The target was the HicB-like antitoxin of toxin-antitoxin system domain-containing protein, from bacteria.

Target sequence (residues unprefixed): MEYPVIVEQDREAGGYVVYCPTLRGCVSQGETEEEALENIKDAIKIYLESIEDLKRLKKLRTVVVGA

Starting antibody Fv (heavy chain H:, light chain L:, each numbered sequentially): VH: EVQLVESGGGLIQPGGSLRLSCSASEFLIKIHYITWVRQAPGKGLEWVSIIQVNRKTKYADSVKGRFSISRDDSRNTLYLQMNSLRAEDTAVYYCAREVIKVRGGRISRYFDIWGQGTMVTVSS VL: QSALTQPPSASGSPGQSVTISCTGTRSFNLSRKAVSWYQQHPGKAPKLIISEDSKRPSGVPARFSGSKSGNRASLTVSGLQTEDEADYYCSSTGKTVTSLVFGTGTKVTVL

Predicted structure:
């Protein structure tokens, strides 16, 4: 499944920050764009695996879309 | 409440080992960037180590090879294993949650939640 | 040698303003870096009071303000109160994207 991501170059520190705008707070960093893009994949997977725990903490709610 | 609580500090002799813990309440450590920061008595704040969401780690040069940061997601707890301790490692150790904010293409990094700290004393 | 230099101390009387500087070096220039500020009372943990140069987190009194011009960031505490007596640290992203650097610290005394 594809998730949209936004890549920002950190011109001052040298490196990249990548975030997934559809998943609140899902951010990665890397010294290269390739590293940061690889790291956001891990961050997205971990976020999705955490949804049930986040629901228990009342940090988010979910709905079913489509049928 | 959202908080971090450190534990495991104490008195240890030079060359000894100690493991610090940092437990989080009301947020998940595994989806955040968590950092250890230390402060020697009467001195300023020093960045020590970070664990990233994907468990990749970075260390200050002063502790590289001696300290190891790790995370137990099932306990919602972060650890700092400190080996080959030296007198200059004497400090209060804080864990802190890092926020990475991107606004208008600008990137900022800051610590929004700090624990109360745990004291490590390395002395004969 | 610290990359971010602050005066070691500053003081003011209740109701006055105190401004604390945080200055980068030629090789660690703040003009394009975001700066945050932390307040630390004796025996307590640091607390975030300014992020993104000038943003005040919820619950931080309006008398705290931050600014940055060139290689110098400033924290101003207006309407100084006795509880503002504390150590203050600036911070910014270090030489790599994952590291942070703290300033040398400033002790504020309320006279």
């Amino acid at each position: 499944m594809e998730y949209p991501v936004i890549v920002e170059q950190d011109r001052e520190a040298g490196g990249y920050v990548v975030y997934c705008p559809t998943l609140r707070g899902c951010v990665s960093q890397g010294e290269t764009e390739e590293e940061a893009l690889e790291n956001i994949k891990d961050a997205i997977k971990i976020y999705l695996e955490s949804i049930e725990d986040l629901k228990r903490l009342k940090k988010l709610r979910t709905v079913v879309v489509g049928a | 409440e959202v908080q971090l609580v450190e534990s495991g500090g104490g008195l240890i002799q030079p060359g000894g080992s100690l493991r610090l813990s940092c437990s989080a309440s009301e947020f998940l450590i595994k989806i955040h960037y968590i950092t250890w920061v230390r402060q020697a008595p009467g001195k300023g704040l020093e960045w020590v180590s970070i664990i990233q969401v994907n468990r990749k780690t970075k260390y200050a040069d002063s502790v590289k090879g001696r300290f190891s940061i790790s995370r137990d997601d099932s306990r919602n707890t972060l650890y700092l294993q400190m080996n080959s301790l030296r007198a200059e490692d004497t400090a209060v150790y804080y864990c802190a949650r890092e926020v990475i904010k991107v606004r208008g293409g600008r990137i900022s990094r800051y610590f929004d939640i700090w624990g109360q700290g745990t004291m490590v004393t390395v002395s004969s | 040698q610290s990359a971010l230099t602050q005066p070691p101390s500053a003081s003011g009387s209740p109701g006055q303003s105190v401004t604390i500087s945080c200055t980068g070096t030629r090789s660690f220039n703040l003009s394009r870096k975001a700066v945050s500020w932390y307040q630390q009372h004796p025996g307590k943990a640091p607390k975030l009071i300014i992020s993104e140069d000038s943003k005040r987190p919820s619950g931080v009194p309006a008398r705290f303000s931050g600014s940055k011009s060139g290689n110098r960031a400033s924290l101003t505490v207006s309407g100084l109160q006795t509880e503002d007596e504390a150590d203050y640290y600036c911070s910014s992203t270090g030489k790599t994207v994952t590291s942070l650097v703290f300033g040398t610290g400033t002790k504020v005394t309320v006279l």

All structures and binding effects here are computed predictions, not measurements.

The first candidate combined H:V53P in CDR-H2, where valine lay against helix residues A43 and I46, with H:V102N in CDR-H3, where valine touched strand residues E8 and Y19. Predicted engagement with the target intensified, and this became the incumbent. H:P53 only grazed I46, while H:N102 added hydrogen bonds to E8 and Y19. An amide plausibly suited those polar partners, though neither replacement was tested alone.

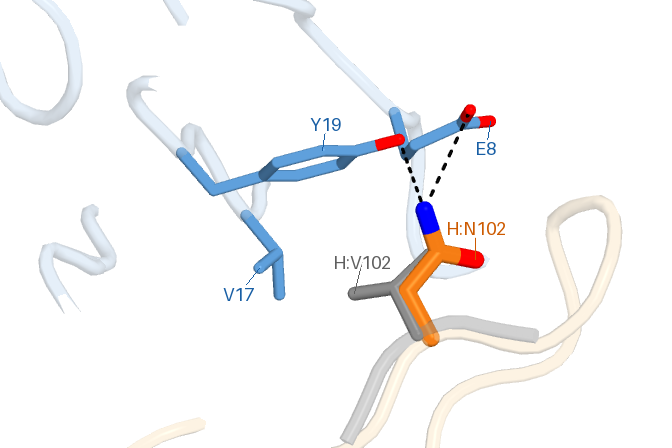
H:V102N near E8, V17 and Y19, with the old side chain gray, the new one orange and the target blue. These views use one predicted model apiece and draw its polar contacts as dashes; the description keeps to bonds found in a majority of the models.

Next came L:R32K in CDR-L1, beside loop residue E12, and L:V97I in CDR-L3, where valine contacted G15, Q29 and G30 and made backbone hydrogen bonds to Q29 and E31. This candidate was predicted to associate about as readily as the incumbent, which stayed. L:K32 still met E12, and L:I97 gained Y16 but lost G30 and E31. Conserved charge and hydrophobicity may explain the tie.

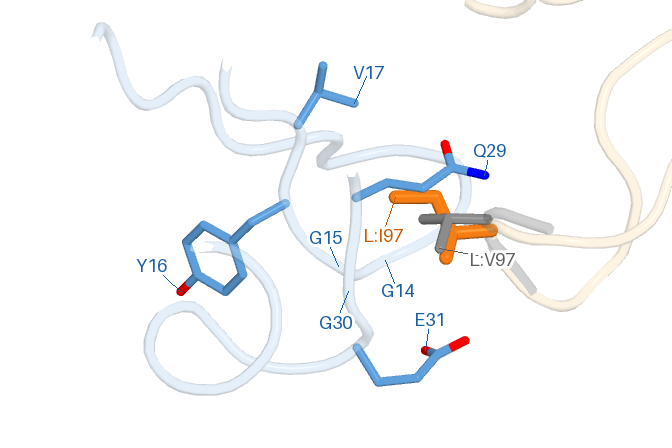
L:V97I beside G15, Y16, Q29, G30 and E31.

H:Y33Q replaced a CDR-H1 ring that rested on S28 and hydrogen-bonded to the Q29 backbone, and H:I100Q a CDR-H3 residue covering V17, V27 and Q29. Predicted binding weakened sharply. H:Q33 bonded to Q29, but H:Q100 reached only V27, and the H:R109 salt bridge to D10 disappeared. Glutamines probably covered these strands poorly.

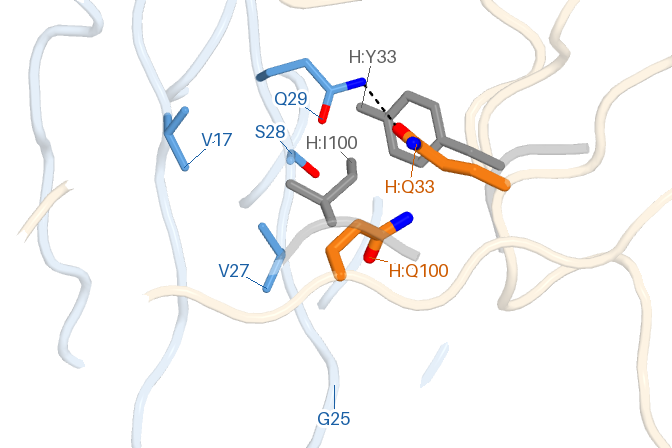
H:I100Q and H:Y33Q near V17, V27, S28 and Q29.

H:K30R altered a CDR-H1 lysine that touched helix residue I46, hydrogen-bonded to S50 and formed a salt bridge with D53. It came with L:R32Y at E12 and L:V97L at G15, Q29 and G30. With these, modeled association seemed to hold, and the incumbent stayed. All three kept their contacts, consistent with the tie.

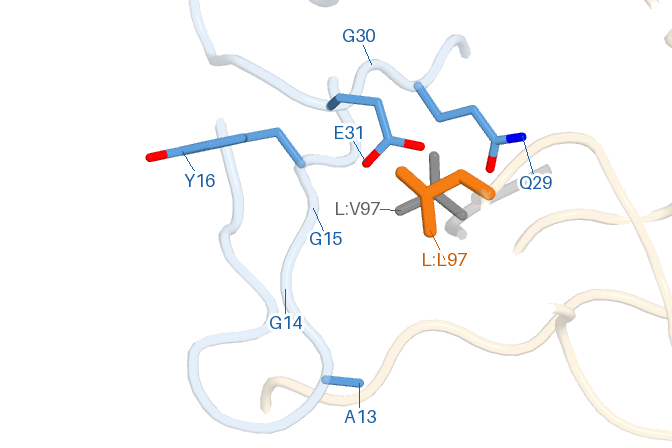
L:V97L near G15, Q29, G30 and E31.

H:K30R and L:V97L were tried again at those sites, now with L:A34P, at a CDR-L1 position lacking steady target contact. Predicted engagement intensified, and all three were carried forward. H:R30 kept its bonds to S50 and D53, while L:L97 retained only packing against Q29 and G30. H:K58 gained a salt bridge to E31, and L:K33 a hydrogen bond to the E12 backbone. Proline may have steadied the loop, although this candidate also differed from the previous one in retaining L:R32.

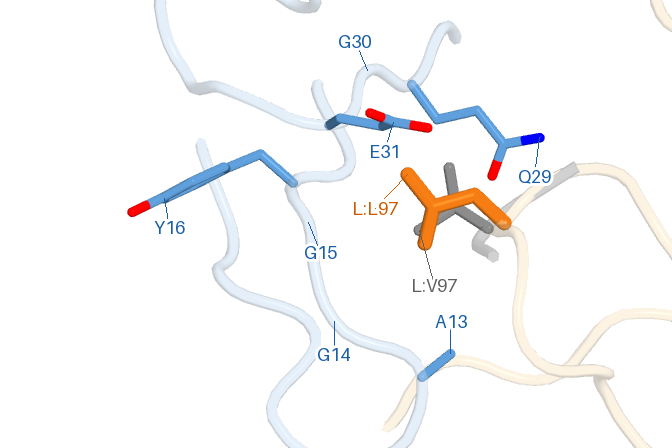
L:V97L with A13, G15, Q29 and G30.

The next candidate carried H:F27Y, where phenylalanine grazed L57; H:R30V, at the contact with I46, S50 and D53; and L:L97F, over Q29 and G30. It was predicted to associate far less readily than the incumbent. No reliable bound arrangement emerged, so any reason was speculative, but valine could not have supplied the salt bridge to D53.

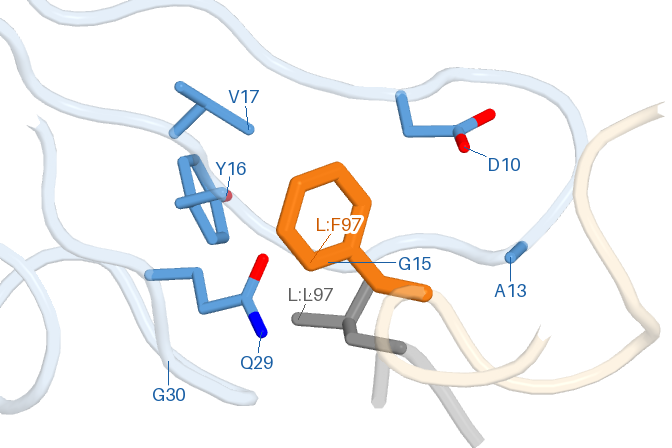
L:L97F near G15, Y16, Q29 and G30.

H:R30V, at the same helix site, was then joined by L:L97Q over Q29 and G30 and by H:G105T, where the CDR-H3 glycine brushed E8 and Q9. Predicted binding weakened greatly, again without a trustworthy placement. The shared H:R30V was a suspect, but the other replacements could also have contributed.

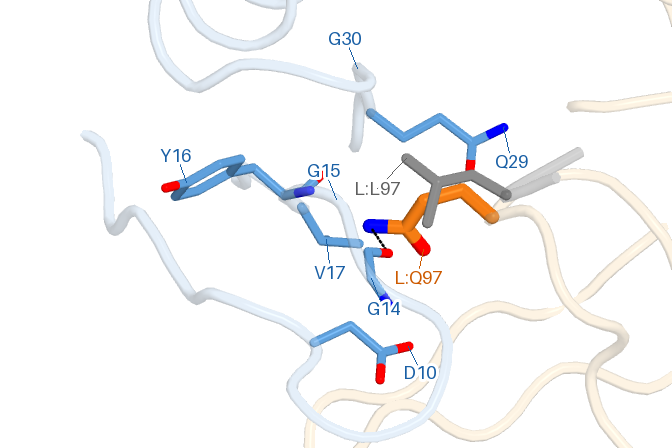
L:L97Q near G15, V17, Q29 and G30.

H:Y33A removed the ring lying on S28 and Q29, alongside L:L97V at Q29 and G30 and L:T98S, where threonine skimmed Q29. With these, modeled association seemed to deteriorate. H:A33 made no steady contact, L:V97 added G15, and L:S98 still skimmed Q29. Since valine had served at L:97 earlier, the missing ring was the likelier cause.

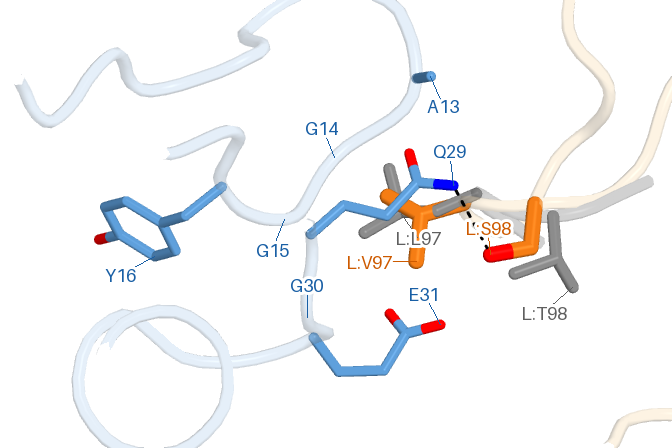
L:L97V and L:T98S near G15, Q29 and G30.

H:Y33D and L:L97V revisited those strand sites, together with H:I107L in CDR-H3, where isoleucine lay on D10 and V17. Predicted engagement faded steeply. H:D33 bonded to Q29 but left S28, L:V97 added G15, and H:L107 kept V17 and bonded to D10 through its backbone. H:I100 lost V17, and H:R109 its salt bridge. The new polar contacts apparently could not offset these losses.

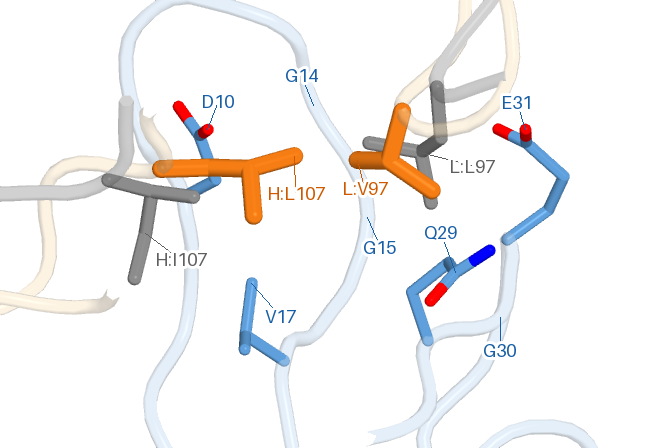
L:L97V and H:I107L near D10, V17, Q29 and G30.

H:Y33L, at S28 and Q29, was paired with H:N102F, where asparagine hydrogen-bonded to E8 and Y19. This candidate was expected to associate far less readily than the incumbent. H:L33 had no stable contact, and H:F102 lay against E8, V17 and Y19 without hydrogen bonds. Hydrophobic side chains alone seemed a poor substitute for the original pair.

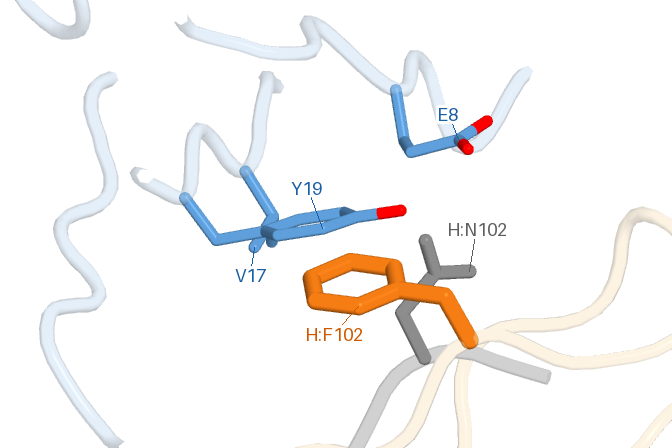
H:N102F beside E8, V17 and Y19.

H:I34M in CDR-H1 and L:T96S in CDR-L3 changed residues without steady target contact, while H:E98S changed a CDR-H3 glutamate that grazed Q29. Predicted binding improved, making this the incumbent. None of the new residues held the target. L:L97 regained a backbone hydrogen bond to Q29, while the bonds from H:N102 to E8 and L:K33 to E12 lapsed. The contacts did not explain the gain, though removing negative charge near an acidic target may have helped.

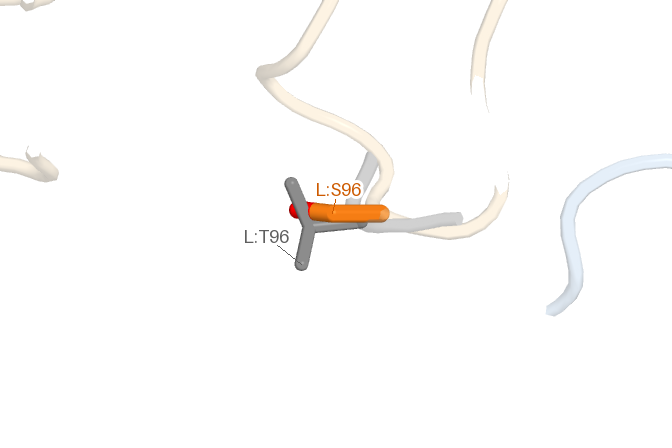
L:T96S, with no target residue close enough to draw.

The following candidate combined H:F111L, at a noncontacting CDR-H3 position, with L:K95E, where the CDR-L3 lysine brushed A13. With these, modeled association seemed to deteriorate. Neither new residue engaged the target. H:I107 gained a backbone bond to D10, but the H:R109 salt bridge went, as did packing of H:N102 on Y19 and L:L97 on A13. Added negative charge or altered loop support could have been responsible.

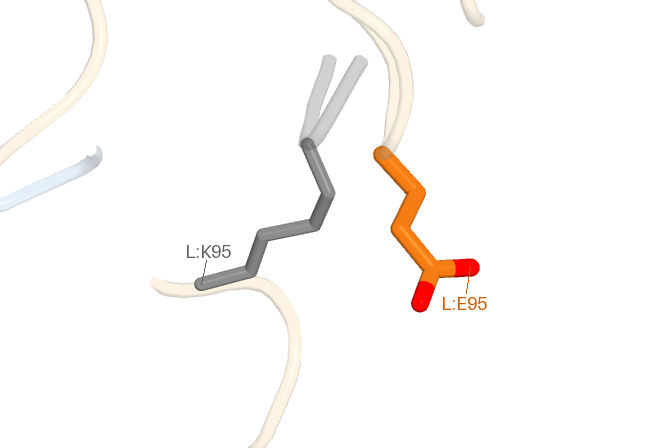
L:K95E, with no target residue in drawing range.

L:R32Y, at E12, was next paired with L:S99T, at a CDR-L3 position without steady contact. Predicted engagement faded. L:Y32 still touched E12 and L:T99 remained uninvolved, but H:R109 lost its salt bridge and L:L97 its packing on A13 and Q29. The effect appeared indirect.

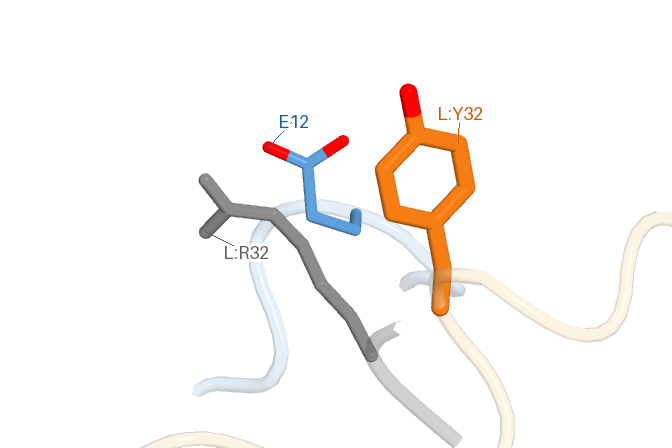
L:R32Y beside E12.

L:R32Y, again at E12, was combined with L:L30I, at a noncontacting CDR-L1 position. This candidate was predicted to associate less readily than the incumbent. L:Y32 kept E12, and minor contacts appeared at S50 and D10, but the H:R109 salt bridge and packing on Y19 and A13 were lost. Positive charge near the acidic loop may have mattered in this incumbent, although tyrosine had been tolerated in an earlier combination.

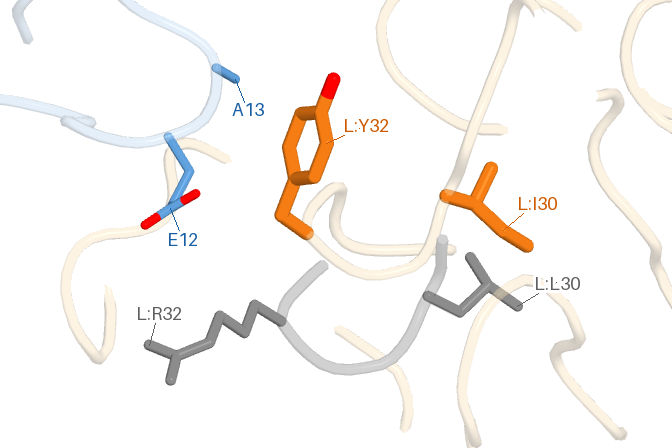
L:R32Y and L:L30I near E12 and A13.

L:L30I was then tried with L:D53T in CDR-L2, neither original residue having steady target contact. Predicted binding was essentially unchanged, and the incumbent stayed. The new residues also stayed off the interface, which pointed toward L:R32Y as the cause of the preceding decline.

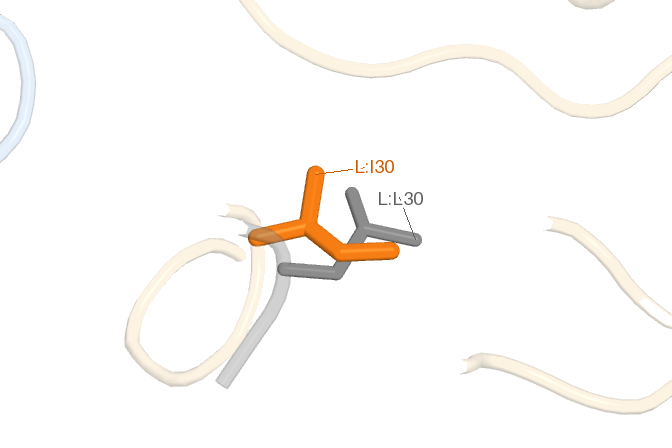
L:L30I, with no target residue near enough to show.

L:K95L and L:T98L changed CDR-L3 residues that lightly touched A13 and Q29, respectively. With these, modeled association seemed to deteriorate severely. L:L98 settled against Q29, but L:L95 had no steady contact, and the H:R109 salt bridge and packing on A43 and Y19 disappeared. Lost charge or added bulk may have shifted the binder.

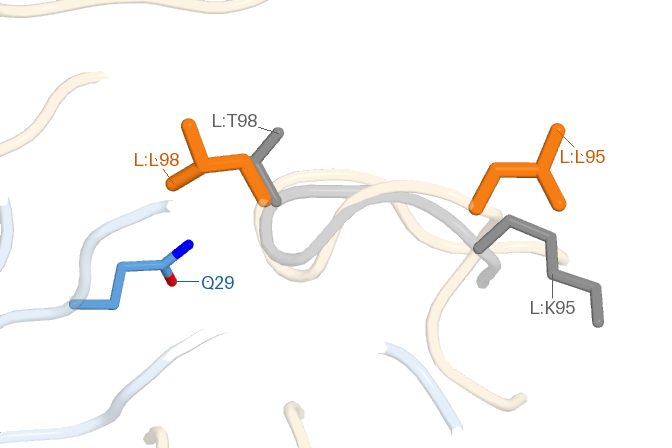
L:T98L and L:K95L near Q29.

Another candidate joined L:R32Y at E12 with L:F28D in CDR-L1 and L:K55V in CDR-L2, both at noncontacting positions. Predicted engagement faded. Of these, only L:Y32 touched the target, and the H:R109 salt bridge and packing on Y19 and A13 were again lost. Each replacement made the binder less positive, plausibly a drawback against this acidic surface.

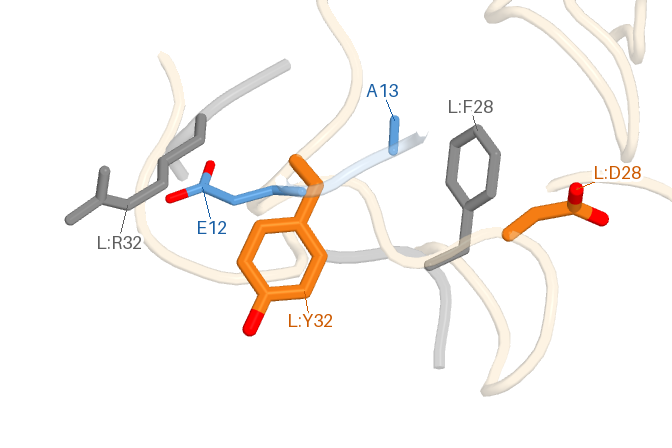
L:R32Y and L:F28D near E12 and A13.

The best design was the remaining incumbent, carrying H:K30R, H:I34M, H:V53P, H:E98S, H:V102N, L:A34P, L:T96S and L:V97L. It was predicted to bind far better than the start, with a confidently modeled interface.

Final sequence: VH: EVQLVESGGGLIQPGGSLRLSCSASEFLIRIHYMTWVRQAPGKGLEWVSIIQPNRKTKYADSVKGRFSISRDDSRNTLYLQMNSLRAEDTAVYYCARSVIKNRGGRISRYFDIWGQGTMVTVSS VL: QSALTQPPSASGSPGQSVTISCTGTRSFNLSRKPVSWYQQHPGKAPKLIISEDSKRPSGVPARFSGSKSGNRASLTVSGLQTEDEADYYCSSTGKSLTSLVFGTGTKVTVL

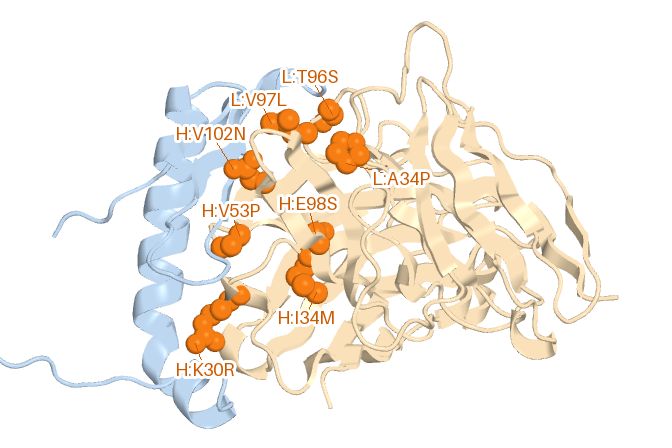
The final complex, with the target pale blue, the binder pale orange and side chains differing from the start as orange spheres.

The predictions favored a binder spanning both helix and strands. On the helix, they favored arginine or lysine at H:30 for S50 and D53. Hydrophobic H:L28 and H:I31 around L54, H:P53 at A43, and polar H:N54 and H:K56 at N39 completed that contact. On the strands, they favored tyrosine at H:33 over S28 and Q29, aliphatic H:I100 and H:I107 over V17, a small hydrogen-bonding residue at H:102 beside Y19, and an aliphatic residue at L:97 against Q29 and G30. Positive charge suited the acidic D10–E12 stretch, especially H:R109, whose salt bridge vanished in many weaker candidates.

The predictions argued against replacing H:Y33, putting valine at H:30 or glutamine at H:100, and removing positive charge from L:32 or L:95. Because replacements always came in groups, these preferences remained inferences.